Reading mutations in a minibinder against a Mycobacteroides PE domain-containing protein

The target is a PE domain-containing protein from Mycobacteroides, possibly one domain of it: MSWRNTASAEAQEALDTLLSTSIDLAVQNLQKSDSFIPFAVTVNAGQEHSLLSGAGEDAKQTIATLERELASQKDDLAAYALAYDTYVAALGSDAIEVRLQHREGAAMTVHAPYSKRGSIVEVGDLIAQSTTRTIW

The starting minibinder has 89 residues: GIFYFNSDEIILLLLVKYYLKNGYSVEEVKEKVKDLDKEEVEKALEFISIFGVDGFEALTESVMKEYGGSDPEEVFLKQLEKIAERRKQ

Co-folded model of the target and the binder:
């Protein structure tokens, strides 16, 4: 990814932490359920983190609510990750989708393909693609 | 609705997770943190009941790096004491 080689060390660390945290939380939920409730993890200009999570409502509605909340915080945020369950036809697999955006310019979608057998969740290689910026 | 944890509330969440992972019961955890905001503790416990006690390793590492230290309990308790002092003003 081109931004990773030119982004500040702080931006790279912020996005790496947000991505890792998002996948950890998603896998934890998938160990207990066939899907997981959408959530967002953020970091502000002071490098303080926040966590926003749905409470069991419709996934599409929850994603929309999280997007509105992230947009309302755009003046304070340095970066965010928005995570939800999806199916990627090109991979023939369920995946954890993580939308990442950093104020400096990086915007990407990461797919973590997974398979689940009972409580066992196996995650494949991550696939990242540049995406359109949304709140900045 | 959604669960919202700001940076202070994340520290409390990490401490509650730490105690539960180390084998303390919910009742023992409540006693250990009885001087902290009861509603925040209950929110942390509710979240953990839904999402479990595992995870947050990257976030824990970030907090340990930011505040310095090798003992998570010591780091979390120190930060929570600072939060409590700010809130008395």
């Amino acid at each position: 990814m081109s931004w990773r080689n030119t982004a500040s060390a702080e931006a790279q660390e912020a996005l790496d932490t947000l991505l890792s945290t998002s996948i950890d939380l998603a896998v934890q939920n998938l160990q207990k359920s066939d899907s997981f409730i959408p959530f967002a993890v953020t970091v502000n200009a002071g490098q303080e983190h926040s966590l926003l999570s749905g409470a069991g409502e419709d996934a599409k509605q929850t994603i929309a609510t999280l997007e509105r909340e992230l947009a309302s915080q755009k003046d304070d945020l340095a970066a965010y990750a928005l995570a939800y369950d999806t199916y990627v036809a090109a991979l023939g697999s369920d995946a954890i989708e993580v939308r990442l955006q950093h104020r400096e310019g990086a915007a990407m979608t990461v797919h973590a393909p997974y398979s689940k057998r009972g409580s066992i969740v196996e995650v494949g290689d991550l696939i990242a693609q540049s995406t359109t910026r949304t709140i900045w | 609705g959604i669960f919202y944890f700001n940076s202070d509330e994340i520290i409390l969440l990490l401490l509650v997770k730490y105690y539960l992972k180390n084998g303390y019961s919910v009742e023992e955890v409540k006693e250990k943190v009885k001087d902290l905001d009861k509603e925040e503790v209950e929110k942390a416990l509710e979240f953990i009941s839904i999402f479990g006690v595992d995870g947050f390793e990257a976030l824990t590492e970030s907090v340990m790096k930011e505040y310095g230290g090798s003992d998570p309990e010591e780091v979390f308790l120190k930060q929570l004491e600072k939060i409590a002092e700010r809130r008395k003003q």

Every structure and outcome here is a computed view of the interface, and none is a laboratory measurement.

Problem. Give a verdict on the binder mutations p.Asn6Leu and p.Asp54Val together: tighter, looser or the same binding?

Solution. Much looser, by prediction. Binder Asn6 only grazes target His49 and Ser50, while binder Asp54 rests against target Gln28. With both polar loop residues made hydrophobic, the mutant cannot be placed reliably, and neither mutation can be singled out. The starting sequence remains the working design.

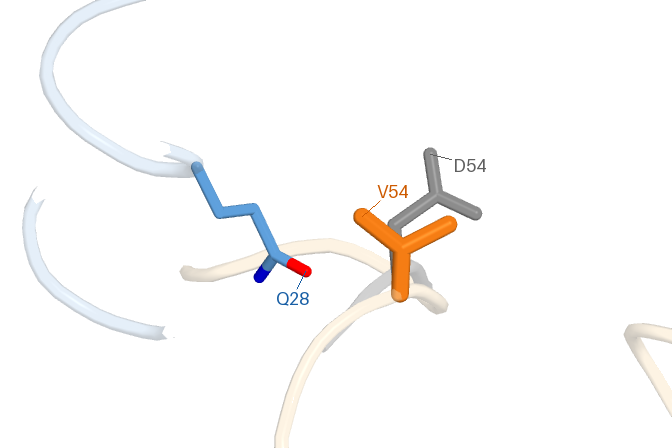
The site of p.Asp54Val beside target Gln28, with the old side chain gray, the new one orange and the target blue. Throughout, dashed lines are the polar contacts of just the one model drawn; the text goes by what most predictions agree on, which may be fewer bonds.

Problem. What would you expect p.Tyr4Leu with p.Phe47His to do to binding, if anything?

Solution. Probably weaken it, the prediction says. Binder Tyr4 lies against target Ser50 and Leu52, and binder Phe47 against target Leu51. The mutant has no dependable placement, perhaps because smaller or more polar side chains cover this target strand poorly.

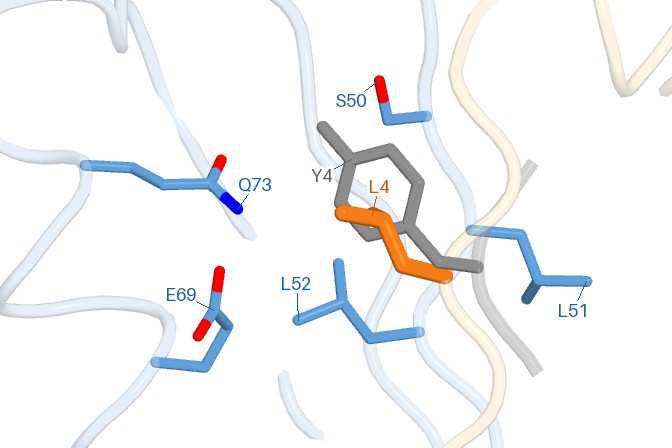
The mutation p.Tyr4Leu near target Ser50, Leu51 and Leu52.

Problem. True or false: p.Glu66Lys would cost the binder some binding.

Solution. False; predicted binding rises greatly. Old and new side chains alike merely brush target Gln47, and elsewhere binder Ile2 and Ala58 lose their packing with target Leu52 and Ser20, respectively. The contacts do not explain the gain, although a positive charge may suit a target that is acidic overall. This mutant becomes the working design.

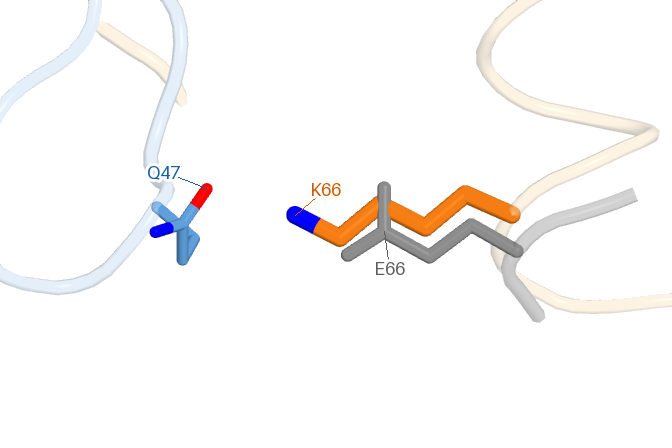
The mutation p.Glu66Lys near target Gln47, with the old binder overlaid on the new pose.

Problem. Is binding lost with p.Phe3Met and p.Glu57Tyr?

Solution. Yes, predicted binding declines sharply. Binder Met3 keeps the backbone hydrogen bond with target Ser53 but lacks the ring's contact with target Ala55. Binder Glu57 has a backbone hydrogen bond to target Gln28, whereas Tyr57 only skims target Asp24. Either loss could matter.

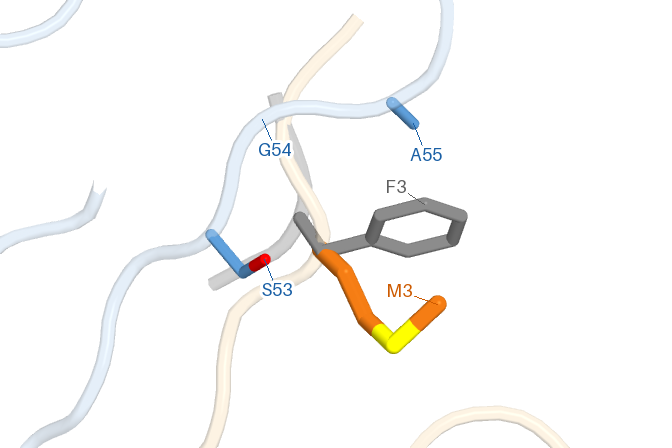
The mutation p.Phe3Met beside target Ser53, Gly54 and Ala55.

Problem. Say whether p.Leu59Tyr hurts or helps binding.

Solution. It hurts badly in the prediction. Leu59, in the binder's fourth helix, sits against target Leu25, while tyrosine meets target Thr21 instead. A likely reading is that the longer ring with its polar tip cannot reproduce a snug fit between two leucines.

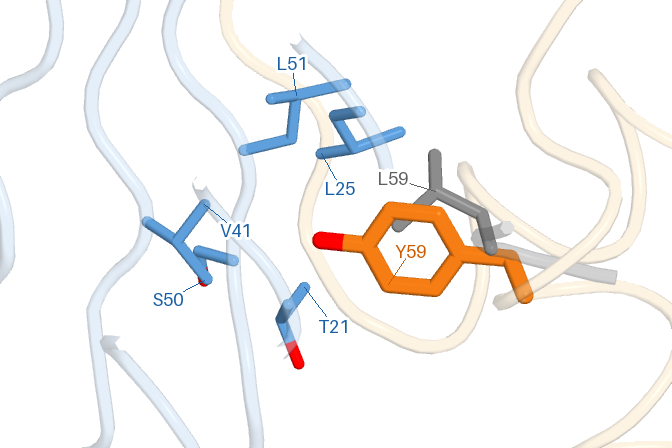
The mutation p.Leu59Tyr among target Thr21, Leu25 and Leu51.

Problem. What is your verdict on p.Ile2Asn with p.Phe5Ile: tighter, looser or the same?

Solution. Far looser, as modelled. In the binder's strand, Ile2 nestles among target Ser53, Thr65, Leu66 and Glu69, and Phe5 pairs its backbone with target Leu51. No reliable arrangement emerges for the mutant. Losing hydrophobic bulk may unsettle the strand, but the two effects cannot be separated.

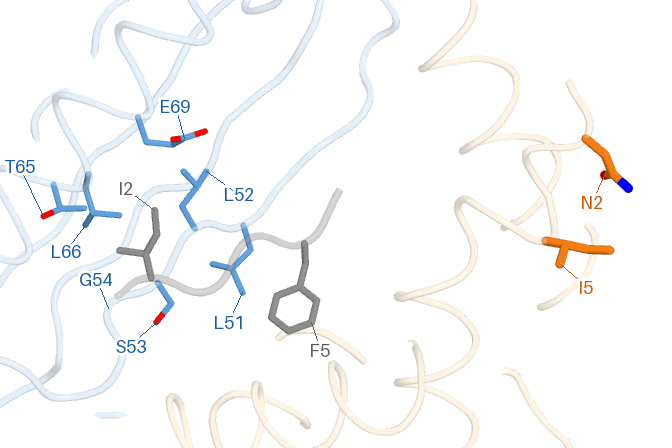
The mutations p.Ile2Asn and p.Phe5Ile, overlaid on the earlier pose, near target Leu51, Ser53, Thr65 and Leu66.

Problem. What do you expect from p.Phe51Glu together with p.Phe56Leu?

Solution. Stronger binding is predicted. Binder position 51 trades packing against target Ile37 for a hydrogen bond to target Asn29. Binder Phe56 contacts target Leu25, Asn29, Phe39 and Leu51, whereas Leu56 only brushes target Leu25, Gln28 and Leu51. Binder Tyr4 also gains a hydrogen bond to target Ser50. Two large rings may crowd this partly polar patch, though neither mutation is tested alone. Both enter the working design.

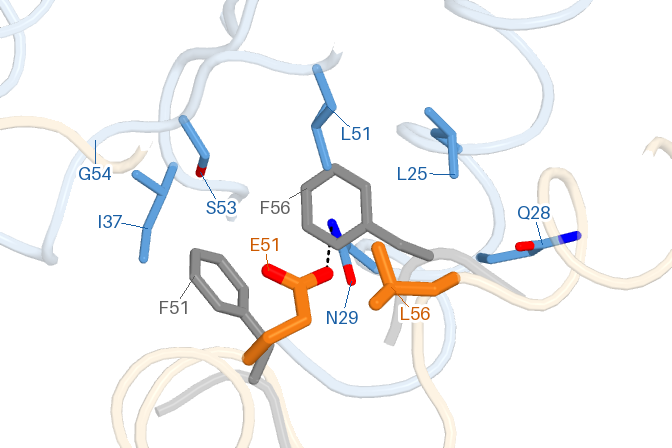
The mutations p.Phe56Leu and p.Phe51Glu near target Leu25, Asn29, Ile37 and Leu51.

Problem. True or false: p.Glu51Tyr with p.Leu59Val would cost some binding.

Solution. True, much of the predicted binding is lost. Binder Tyr51 replaces the hydrogen bond to target Asn29 with packing against target Leu25, Asn29, Phe39 and Ser53, plus hydrogen bonds to Ser53 and the Ile37 backbone. Binder Val59 leaves target Leu25 for Thr21 and His49, and the binder shifts. A well-connected side chain may come at the expense of the overall fit, or the valine may be responsible.

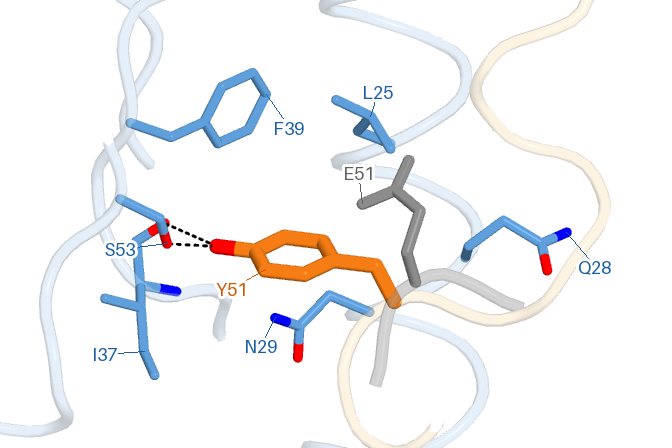
The mutation p.Glu51Tyr near target Asn29, Ile37, Phe39 and Ser53, with the old binder overlaid on the new pose.

Problem. Is binding lost with p.Phe3Glu?

Solution. Yes, computed binding falls steeply. The backbone bond with target Ser53 survives, but packing against target Ala55 goes. The binder moves, and its Ser7 loses a backbone bond with target His49. A carboxylate is presumably a poor partner for alanine's methyl group.

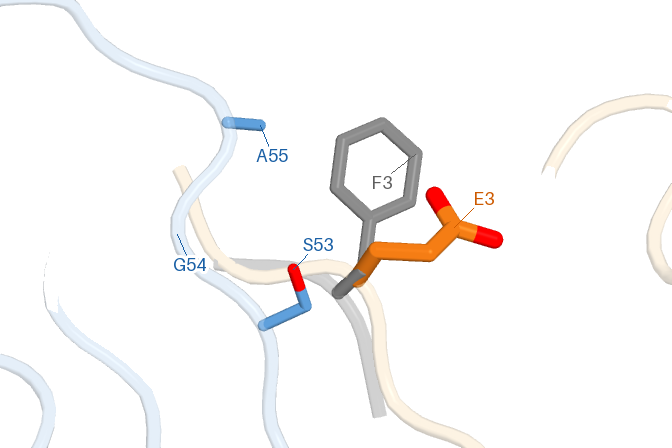
The mutation p.Phe3Glu beside target Ser53, Gly54 and Ala55.

Problem. Does p.Phe3Ile hurt or help?

Solution. It hurts predicted binding greatly. Like glutamate, isoleucine holds the backbone bond with target Ser53 but misses target Ala55, and binder Ser7 again loses its bond with target His49. Hydrophobicity alone seems insufficient, which suggests that the ring's shape matters.

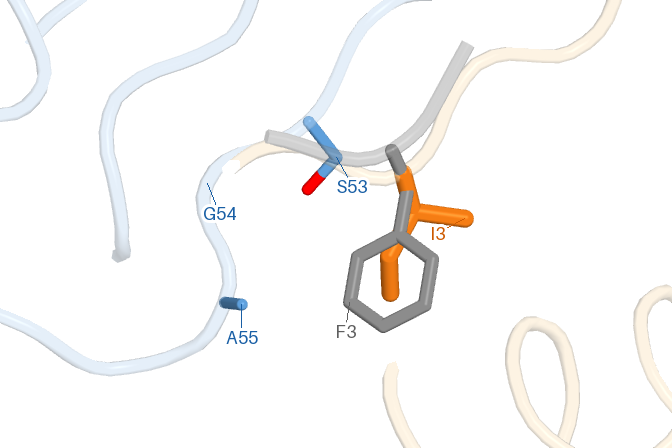
The mutation p.Phe3Ile beside target Ser53, Gly54 and Ala55.

Problem. Give a verdict on p.Phe3Trp with p.Phe47Arg: tighter, looser or the same?

Solution. Much looser, by prediction. Binder Phe3 covers target Ala55, and binder Phe47 covers target Leu51 and Ser53. The mutant's position is too uncertain for new contacts to be read, and this pair cannot show whether tryptophan alone would be tolerated.

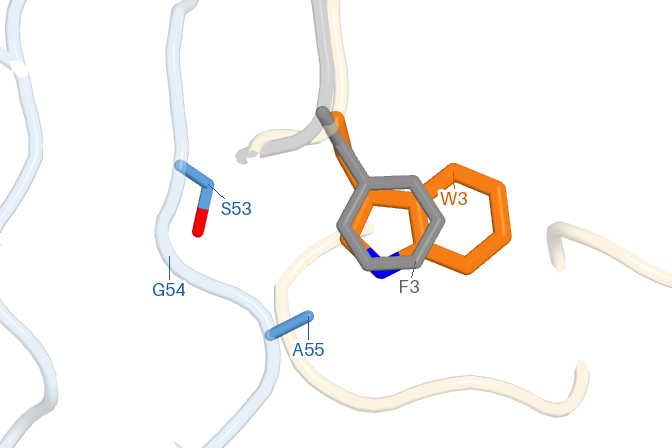
The mutation p.Phe3Trp beside target Ser53, Gly54 and Ala55.

Problem. What would you expect p.Phe47Arg to do by itself?

Solution. It is predicted to weaken binding severely. From the binder's third helix, phenylalanine presses against target Leu51 and Ser53, while arginine scarcely reaches those residues or target Leu25. Binder Ile50 and Glu57 also lose their respective contacts with target Ala55 and Gln28. This leucine-rich surface appears to prefer a nonpolar ring, consistent with the earlier histidine mutant.

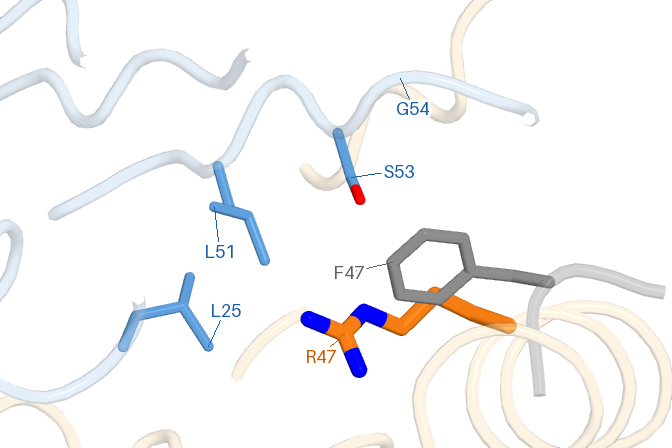
The mutation p.Phe47Arg near target Leu25, Leu51 and Ser53.

Problem. True or false: p.Ile50Leu with p.Glu57Trp would cost some binding.

Solution. True, and the predicted loss is large. Binder position 50 leaves target Ala55 and only grazes target Asn29 and Lys32. Binder position 57 gives up its backbone bond to target Gln28 for a faint touch on target Asp24, and the binder shifts. Trp57 echoes Tyr57, hinting that aromatics fit poorly here, but each comes with a second mutation.

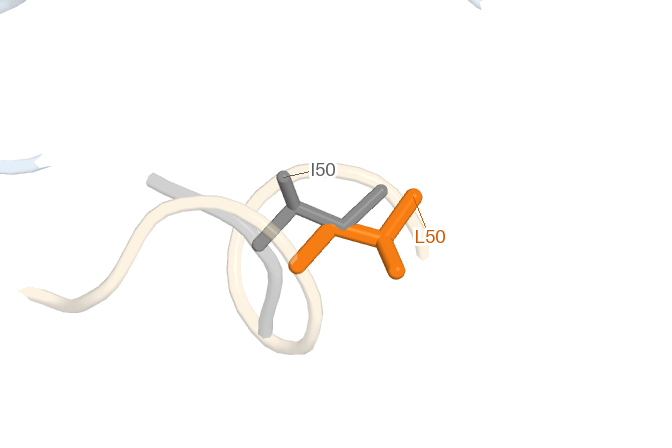
The mutation p.Ile50Leu, with the old binder overlaid on the new pose and no target residue close enough to draw.

Problem. Is binding lost with p.Ser62Leu?

Solution. No, predicted binding is gained. Binder Ser62 has no steady partner, while leucine reaches from the fourth helix to target His49, plausibly burying part of its ring. Binder Ser7 and Leu59 gain packing with target Glu48 and Leu51, respectively. The gain comes even though binder Tyr4 loses its hydrogen bond to target Ser50 and binder Glu61 nears the like charge of target Asp24. Leu62 joins the working design.

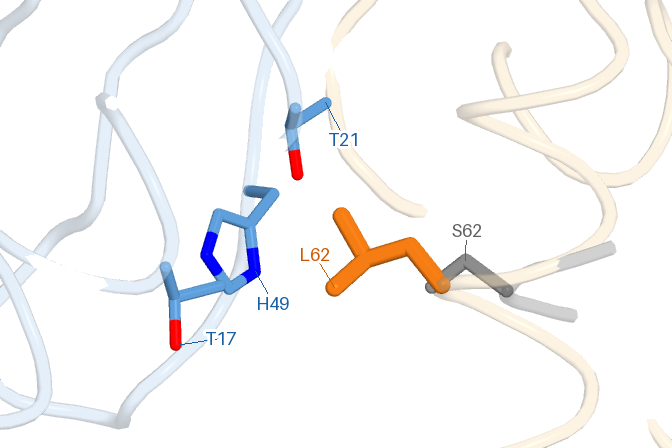
The mutation p.Ser62Leu near target Thr17, Thr21 and His49.

Problem. Say whether p.Phe3Ile with p.Ser7Arg hurts or helps.

Solution. It hurts, as modelled. This time binder Ile3 keeps the contacts with both target Ser53 and Ala55, and binder Arg7 keeps serine's contacts with target Glu48 and His49. The mutated sites thus offer little explanation, though elsewhere binder Ile50 parts from target Ala55 and binder Leu59 from target Leu51.

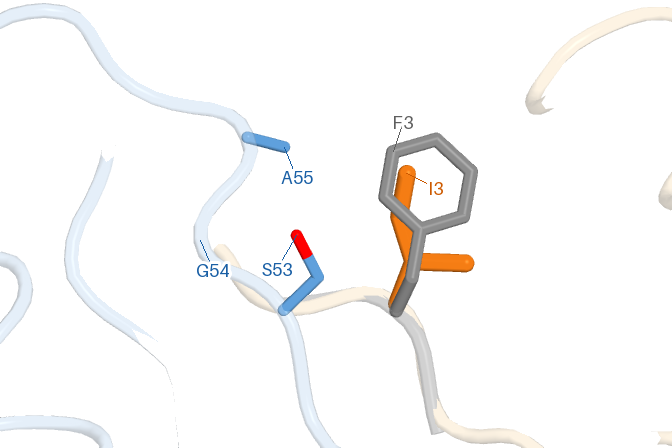
The site of p.Phe3Ile with target Ser53, Gly54 and Ala55.

Problem. Tighter, looser or the same with p.Tyr4Asn and p.Asn6Leu?

Solution. Far looser, in the prediction. Binder Tyr4 spans target Ser50 and Leu52, but asparagine reaches only Leu52. Binder position 6 skims target His49 and Ser50 either way, and binder Glu51 loses its bond to target Asn29. Reduced coverage of the strand is a plausible cause, though Leu6 may also disturb the binder's loop.

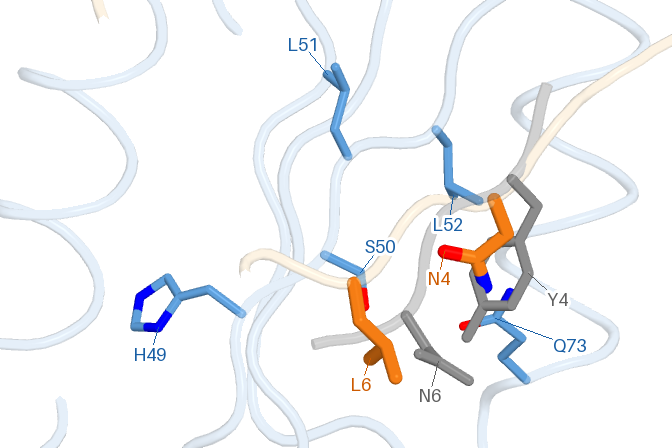
The mutations p.Tyr4Asn and p.Asn6Leu along target His49, Ser50, Leu51 and Leu52.

Problem. What, if anything, would you expect p.Glu51Asn to do?

Solution. Probably nothing; predicted binding is about the same. The hydrogen bond to target Asn29 gives way to a backbone hydrogen bond with target Lys32, while binder Gly55 picks up Asn29. A modest polar side chain seems sufficient, with or without charge. The working design keeps Glu51.

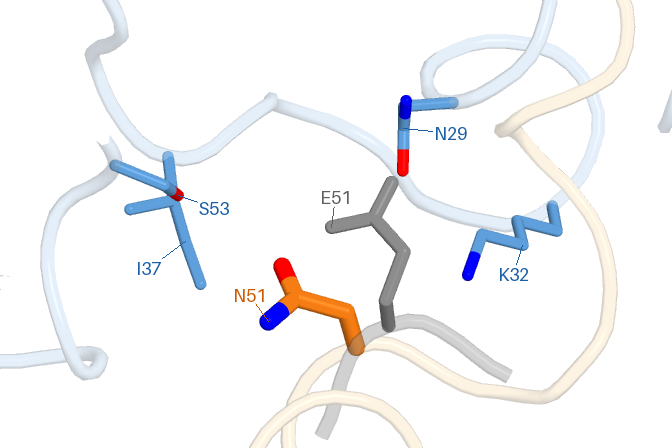
The mutation p.Glu51Asn near target Asn29, Lys32 and Ile37.

Problem. True or false: p.Lys38Glu would cost some binding.

Solution. False; predicted binding is retained. Neither residue at this position in the binder's third helix steadily contacts the target, which probably explains why reversing the charge matters so little. The working design keeps Lys38.

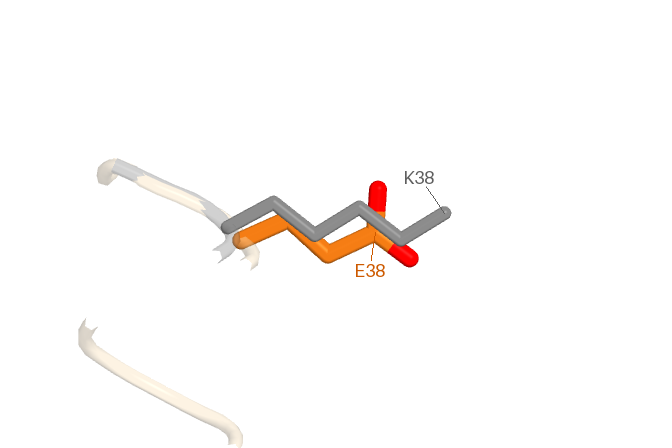
The mutation p.Lys38Glu, with no target residue close enough to draw.

Problem. Is binding lost with p.Ile2Leu?

Solution. No, it is roughly preserved in the prediction. Both side chains lie against target Thr65 and Leu66, with leucine exchanging target Ser53 for Glu69. The site appears to accept either branched hydrophobic residue, and the working design keeps Ile2.

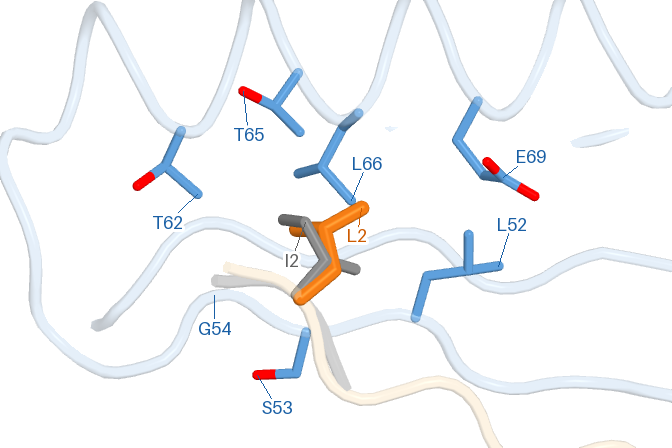
The mutation p.Ile2Leu among target Ser53, Thr65, Leu66 and Glu69.

The best design overall carries p.Phe51Glu, p.Phe56Leu, p.Ser62Leu and p.Glu66Lys. Its interface is modelled with confidence, and its predicted binding is far better than the starting design's.

Its sequence is: GIFYFNSDEIILLLLVKYYLKNGYSVEEVKEKVKDLDKEEVEKALEFISIEGVDGLEALTELVMKKYGGSDPEEVFLKQLEKIAERRKQ

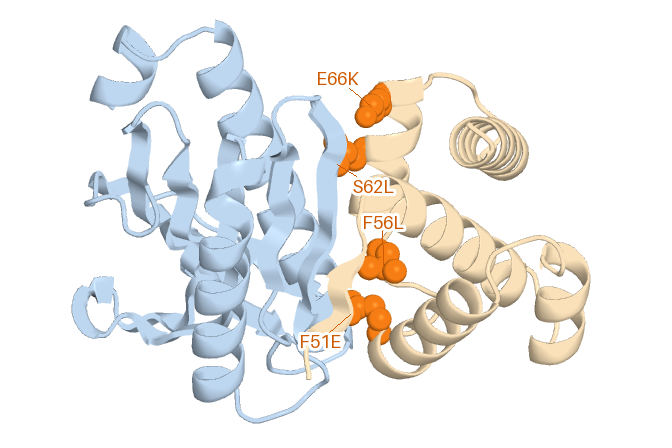
The whole final complex, with the target pale blue, the binder pale orange and the side chains that differ from the start as orange spheres.

What, then, does this target want? The predictions favor a binder whose backbone at positions 3, 5 and 7 pairs with target Ser53, Leu51 and His49. Along that stretch they favor isoleucine or leucine at binder position 2 against target Thr65 and Leu66, phenylalanine at 3 over target Ala55 and, judging from double mutants, tyrosine at 4 across target Ser50 and Leu52.

In the binder's helices, they favor phenylalanine at 47 against target Leu51, leucine at 59 against target Leu25 and leucine at 62 against target His49. Lysine is preferred to glutamate at 66, and in the final model it hydrogen-bonds to the backbone of target Gln47. Glutamate or asparagine serves at binder position 51, alongside leucine at 56.

The predictions argue against glutamate or isoleucine at binder position 3, arginine at 47 and tyrosine at 59. Less firmly, because the evidence comes from paired mutations, they also discourage asparagine at 2 or 4, leucine at 6, valine at 59 and bulky aromatics at 51 or 57.